The binder covers a largely helical face of a YdhG-like domain-containing protein. The surface is rich in glutamate and aspartate, with leucines and a few aromatic side chains lying among the charges.

The target sequence: MATEDDVRRIALGLPGAYEQASYGGSPSWRTKPRMFAWIRDDDGALVVWVGSVEEKELLLGADPAKFFTTDHYDGHPIVLVRLPAVDVDELGELIEESWYLRAPRSLTREHR

The starting design, an antibody Fv: VH: QITLKESGPTLVKPTQTLTLTCTFSGFSLSTQEFRDSWIRQPPGKALEWLASIGIVVWKTNNPSLKSRLTVTKDTSKNQVVLTMTNMDPVDTATYYCARTTRLSVLTGDGLVWGQGTLVTVSS VL: DIQMTQSPSSLSTSVGDRVTITCRASQGIGIYLAWYQQKPGKAPKLLIYAATKLHSGVASRFSGSGSGTDFTFTISSLQPEDVATYFCQQLLSSFLTFGQGTKLEIK

A model of the two together, with the target as the first chain:
């Protein structure tokens, strides 16, 4: 069962990552120039990027207890994650992938 | 195509530490996430997962073996290294390295396997 | 962790026969299941991914079906070169788990 503190620990361990408050004070994790993860105020869901809209649809269909989306994210390769339903190992994989997709090449070059 | 090759000793004495290296070669897509795993198969028995390492440093281990296992990754050498301490004759098995992408896990592409190396633990 | 229970453990049948092997997951894994062929002394070879999709270069006589907890692997017409051990693997969990295998032989 994963928590916001688990997200913070994992995200801040990634190259170039820093924390910044979003609107409403909710935490986000970024590299210069882009966000790769954040937690929504209203339900505490983790927002992360995935490799494609096809990957998103597979996750939504395969594990709706863990993954969901909203109309706002329709058509975008972004999935929402229910933290209480995710173990820390799976959380780490999700956050690392999102960082890899969003971070500039200068940060990801040594990890490919 | 990515090719994987395991290297290391084929004979180890009880209590010694085993170090195995998996070397990757061939075309690598820079935009894909990779997870690299060590898996073993005792003679005539089922496959057993040992440990995995993700893109950066994220690691997972089989809980029953976690105190004995270390996995590290050197992307500049295209290598993943497994260290397993306090080897015992029951650890005799073929050891495989394998790779999957984050996408292949989510799309179900499965593992790409090395050819394996038999490690015998005996006096 | 997610346990994979495979049946049968062994199977002996004739060339041209239809072969059916099943895997059951201890909890729902959606379509995150792969099927492998392993010949003696060789690494596993991927046949089916995403429960139903044929891996590139694999003969069309191999197929997979199912989702959730119950999965089936089928060889529509057994060929001599299909003598091997077959097993499933769940791909949902970071704790990788495998079916115990089905040894397939020709009568």

Numbering is sequential along each chain. Binder residues are marked HC for the heavy chain or LC for the light chain, and unmarked residues belong to the target. All structures and effects on binding described here come from computational prediction, not from laboratory measurement.

At the start, CDR-H2 lies against the helix bearing E96, and the backbone from HC I55 to HC W58 hydrogen-bonds to that glutamate. On either side, HC V56 rests against L14, P15, W99 and H111, and HC W58 against I10, V88, D89 and G92. HC R35 forms a salt bridge with E93 and HC R102 with E97, which also has the like charge of HC E33 close by. LC I31 and LC Y32 meet L58 and A62 on another helix.

Trial 1 combines HC R35→Q/I55→L, and this variant, set against the starting design, is predicted to be a weaker binder. In CDR-H1, glutamine removes the charge that pairs HC R35 with E93. In CDR-H2, leucine moves the branch point of a side chain that lies against Y100 and H111. The variant cannot be placed reliably on the target, so its contacts are unknown. Losing a positive charge beside an acidic helix is a plausible cost, but the two edits cannot be separated. The starting design remains the running best.

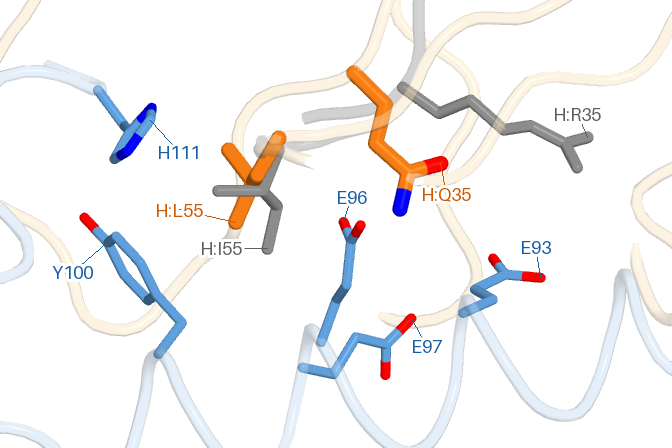
HC R35→Q/I55→L beside E93, E96, E97, Y100 and H111, with old side chains in gray, new ones in orange and target residues in blue. These views use one predicted model apiece and draw its polar contacts as dashes; some don't hold up in repeat predictions, and the text doesn't count them.

Trial 2 assesses HC I55→P, and the binder is predicted to outperform the running best. Isoleucine touches Y100 and H111 and makes a backbone hydrogen bond to E96. Proline, which has no amide hydrogen, gives up that bond and sets its ring against E96 and Y100. The pose shifts: HC R102 gains a salt bridge with E90 and LC I31 reaches A62, while HC R35 eases away from E93 and HC W58 from I10 and V88. A more compact side chain may let the loop seat better. The edit is carried forward.

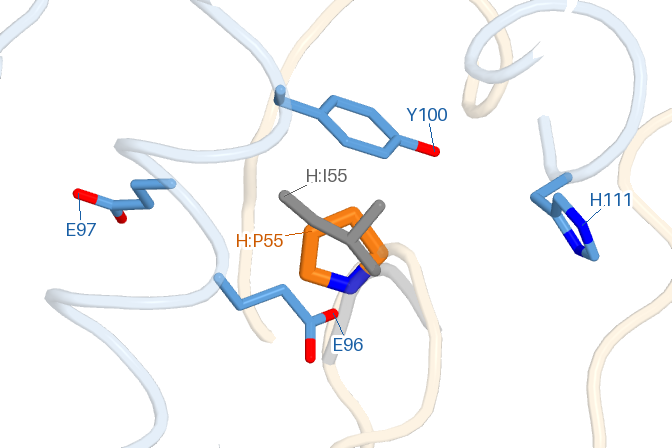
HC I55→P with E96, E97, Y100 and H111.

For trial 3, HC T31→D/G54→A, predicted affinity shows a steep decline from the running best. Beforehand, HC T31 only grazes R112 and HC G54 only grazes E96; afterwards, no dependable binding geometry emerges. Aspartate adds negative charge near an acidic face, and alanine may crowd the loop that holds E96. Either edit could be responsible, and neither is kept.

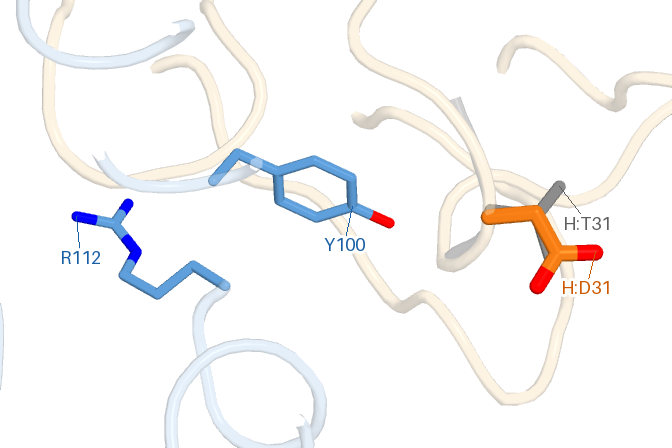
HC T31→D with Y100 and R112.

In trial 4, LC S94→R is predicted to weaken the association relative to the running best. This CDR-L3 serine makes only glancing contact with D87 and D89, whereas arginine forms a salt bridge with D87 and lies along D89 and E90. Locally that looks attractive, but the Fv moves, HC R102 loses its salt bridges with E90 and E93, and LC I31 leaves A62. The new ion pair apparently does not repay what the movement costs, so serine stays.

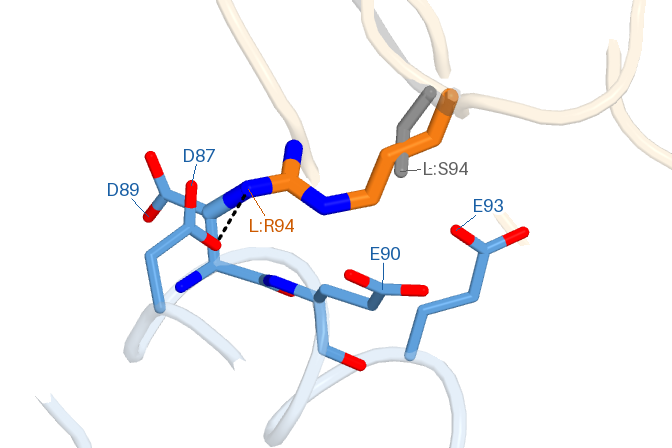
LC S94→R with D87, D89, E90 and E93, the old binder superposed on the new pose.

The trial 5 variant, HC P55→V/LC Y32→F, is modelled as a binder roughly equivalent to the running best. Valine restores the backbone hydrogen bond to E96 and still touches Y100. In CDR-L1, phenylalanine trades the tyrosine's contact with D63 for the nonpolar patch of L58, L59 and A62. As the pose shifts, HC W58 regains I10 and V88, but HC V56 loses L14 and HC R102 loses E90. The gains and losses seem to balance, and the running best is unchanged.

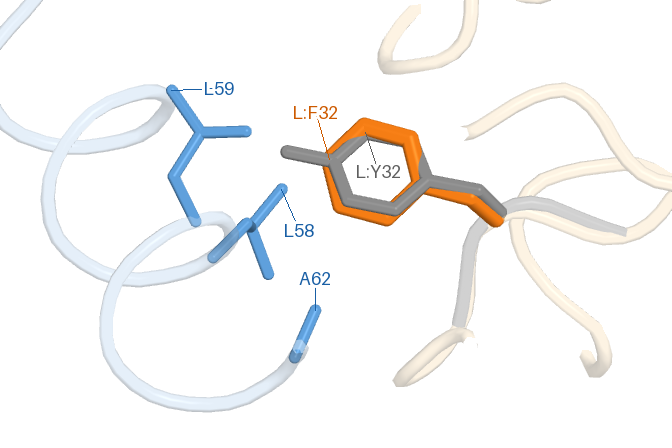
LC Y32→F with L58, L59 and A62, the old binder superposed on the new pose.

Trial 6 assesses HC R35→G, and the binder is predicted to underperform the running best by a wide margin. By now this arginine only brushes E93, and the glycine variant has no trustworthy pose, so direct contacts do not explain the size of the drop. The arginine may offset the target's negative charge or support the neighbouring loops, and glycine could do neither. The arginine is retained.

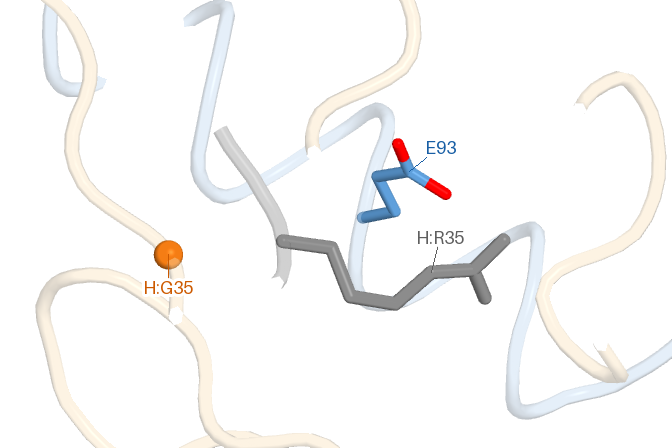
HC R35→G with E93.

For trial 7, HC E33→P/LC F95→R, predicted affinity shows a large improvement over the running best. HC E33 holds a carboxylate against E97 and Y100; proline keeps both contacts, adds L101 and removes the like charge. LC F95 has no lasting contact with the target, whereas arginine forms salt bridges with D87 and D89. In the shifted pose, HC R102 gives up E90 and settles against E55 and E97, and HC L106 reaches E54. Both edits make electrostatic sense on an acidic surface, though their shares of the gain are unknown. Both are carried forward.

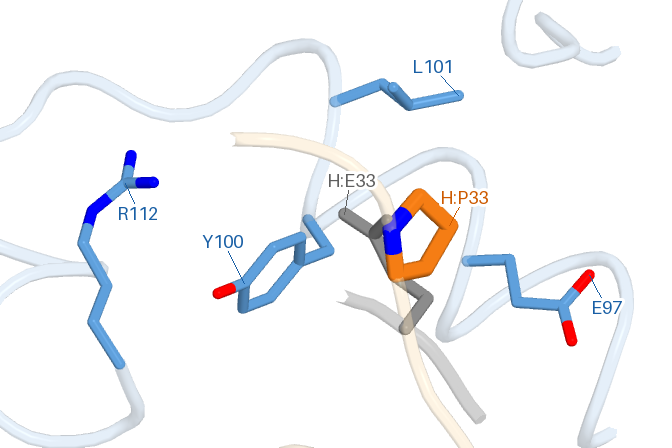
HC E33→P with E97, Y100, L101 and R112.

In trial 8, LC Y32→F alone leaves the predicted association about where it is in the running best. Tyrosine now rests on L58 and A62, and phenylalanine keeps both and adds L59. Elsewhere HC Q32 gains a hydrogen bond to the backbone of G51, while HC R102 loses its close packing with E97. The hydroxyl appears dispensable, but removing it brings no clear benefit, and tyrosine stays.

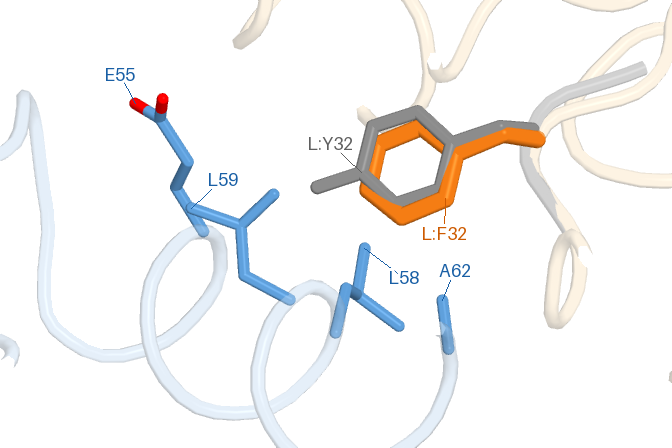
LC Y32→F with E55, L58, L59 and A62.

The HC R102→Y variant of trial 9, set against the running best, is predicted to be a much weaker binder. This CDR-H3 arginine lies against E55 and E97 and forms a salt bridge with the latter. Tyrosine still touches E97 but cannot pair with its charge, and HC L106 and LC L92 lose E54 and A62 respectively. A neutral ring seems a poor substitute for a cation among these glutamates, and the edit is dropped.

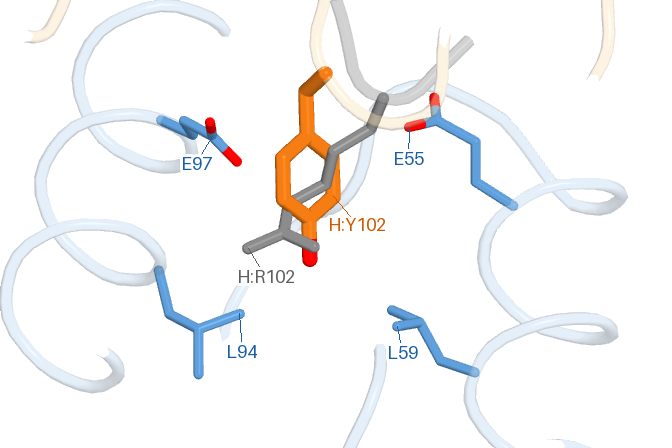
HC R102→Y with E55, L59, L94 and E97.

Trial 10 assesses HC L111→N/LC Y32→M, and the binder is expected to perform much like the running best. Neither leucine nor asparagine at HC 111, in CDR-H3, engages the target consistently. Methionine covers L58 and A62 just as tyrosine does, which suggests that this patch accepts nonpolar bulk without needing a ring. Neither edit is carried forward.

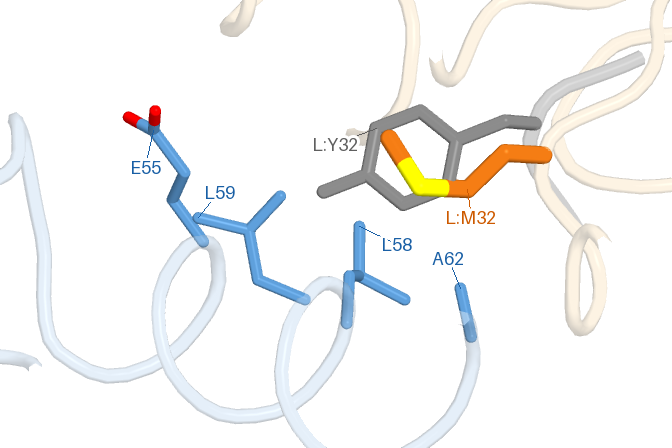
LC Y32→M with E55, L58, L59 and A62.

For trial 11, HC W58→K, computed affinity falls far below that of the running best. Tryptophan spreads across I10, V88, D89, G92, E93 and E96 and hydrogen-bonds to the backbone of D89. Lysine keeps the main-chain bond to E96 and makes a salt bridge with D89, but covers only those residues. The pose shifts, drawing HC P33 off E97 and L101 and HC R102 off E55. Having no side chain, G92 probably leaves a hollow that a broad indole fills and a slender lysine cannot, whatever its charge. Tryptophan stays.

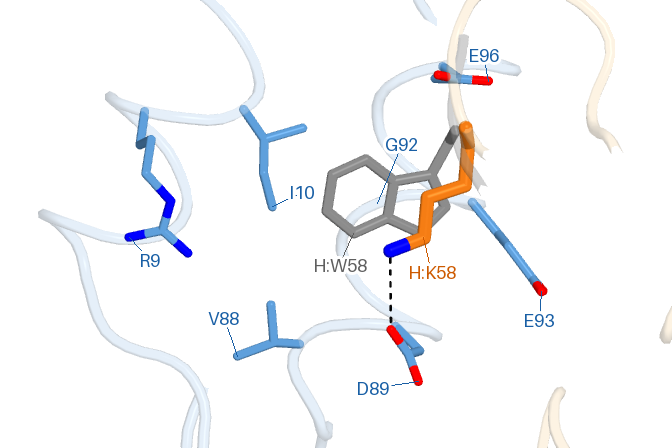
HC W58→K with I10, V88, D89, G92, E93 and E96.

In trial 12, HC R35→N/P55→G is predicted to weaken the association greatly relative to the running best. HC R35 now forms a salt bridge with E97, and the shorter, neutral asparagine finds no regular partner. Glycine makes a backbone hydrogen bond to E96 but loses the proline's packing against E96 and Y100 and its backbone bond to H111. The Fv moves, and HC W58 loses its hydrogen bond to D89. Lost charge and a looser loop could both contribute, and neither edit is kept.

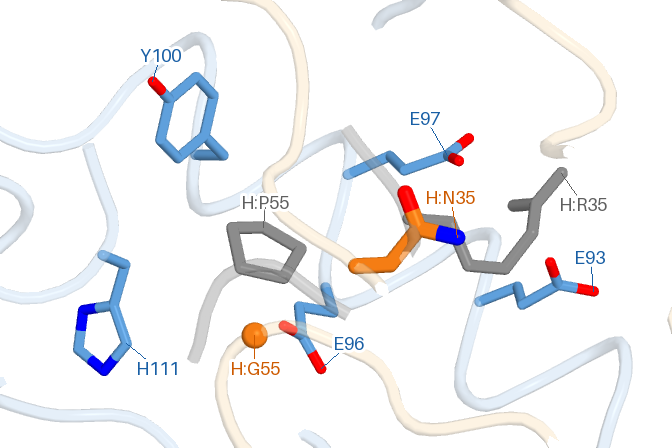
HC R35→N/P55→G with E93, E96, E97, Y100 and H111.

The LC Y32→R variant of trial 13 is modelled as a far weaker binder than the running best. Arginine abandons the tyrosine's contacts with L58 and A62 for a salt bridge with D63. The CDR-H3 contacts rearrange too, gaining L94, L59 and A62 while HC R102 loses E55 and HC L106 loses E54. Since phenylalanine and methionine are tolerated here, the likely problem is putting a charge where the target offers a nonpolar patch. Tyrosine is retained.

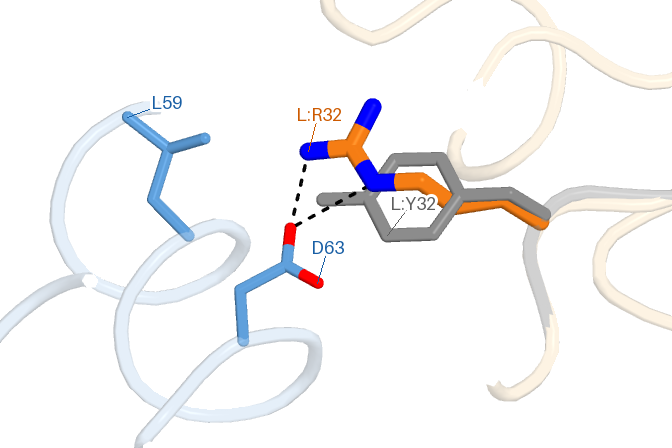
LC Y32→R with L59 and D63, the old binder superposed on the new pose.

Trial 14 assesses HC R102→E, and the binder is predicted to fall far short of the running best. The edit reverses the charge of the side chain that lies against E55 and pairs with E97. No credible complex is obtained, so repulsion is an inference, but it agrees with the tyrosine variant in pointing to a need for positive charge here. The edit is dropped.

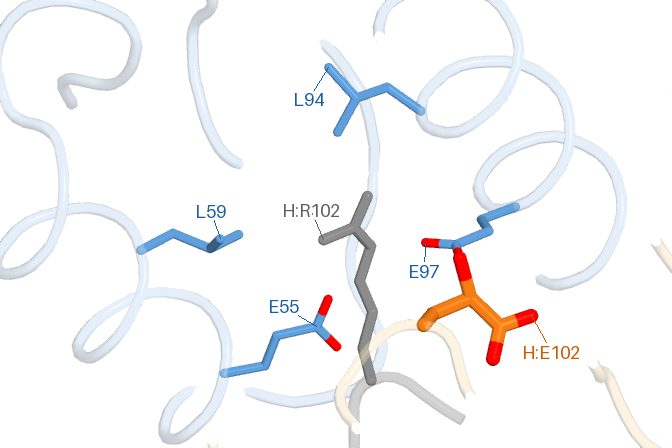
HC R102→E with E55, L59, L94 and E97.

The best design overall is that of trial 7, carrying HC E33→P/HC I55→P/LC F95→R. It is predicted to bind far better than the start, and its interface is modelled with confidence.

Its sequence: VH: QITLKESGPTLVKPTQTLTLTCTFSGFSLSTQPFRDSWIRQPPGKALEWLASIGPVVWKTNNPSLKSRLTVTKDTSKNQVVLTMTNMDPVDTATYYCARTTRLSVLTGDGLVWGQGTLVTVSS VL: DIQMTQSPSSLSTSVGDRVTITCRASQGIGIYLAWYQQKPGKAPKLLIYAATKLHSGVASRFSGSGSGTDFTFTISSLQPEDVATYFCQQLLSSRLTFGQGTKLEIK

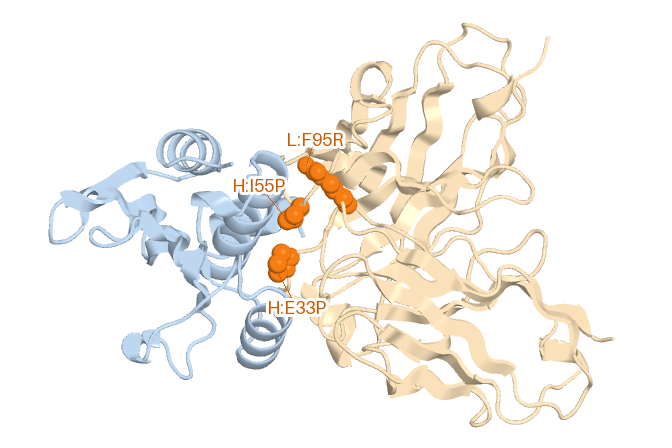
The whole final complex, with the target in pale blue, the binder in pale orange and the side chains that differ from the start as orange spheres.

On this target, the predictions favor a CDR-H2 whose backbone holds E96, flanked by nonpolar side chains. HC 58 calls for the broad ring of tryptophan over G92, while HC V56, never varied, covers the patch around W99. At HC 55, compact proline is preferred to isoleucine, and valine looks comparable, though it appears only alongside another edit.

Around that core, they favor arginine at HC 35 and HC 102, facing E97. They also favor the combination of uncharged proline at HC 33 with arginine at LC 95, which reaches D87 and D89. At LC 32, tyrosine, phenylalanine or methionine can cover L58 and A62.

The changes to avoid are removing or reversing those heavy-chain charges and adding cations simply because the target is acidic. Arginine at LC 32 or LC 94 and lysine at HC 58 each make a salt bridge, yet each lowers predicted binding. A new charge appears to help only where the surrounding packing and the main ion pairs can accommodate it.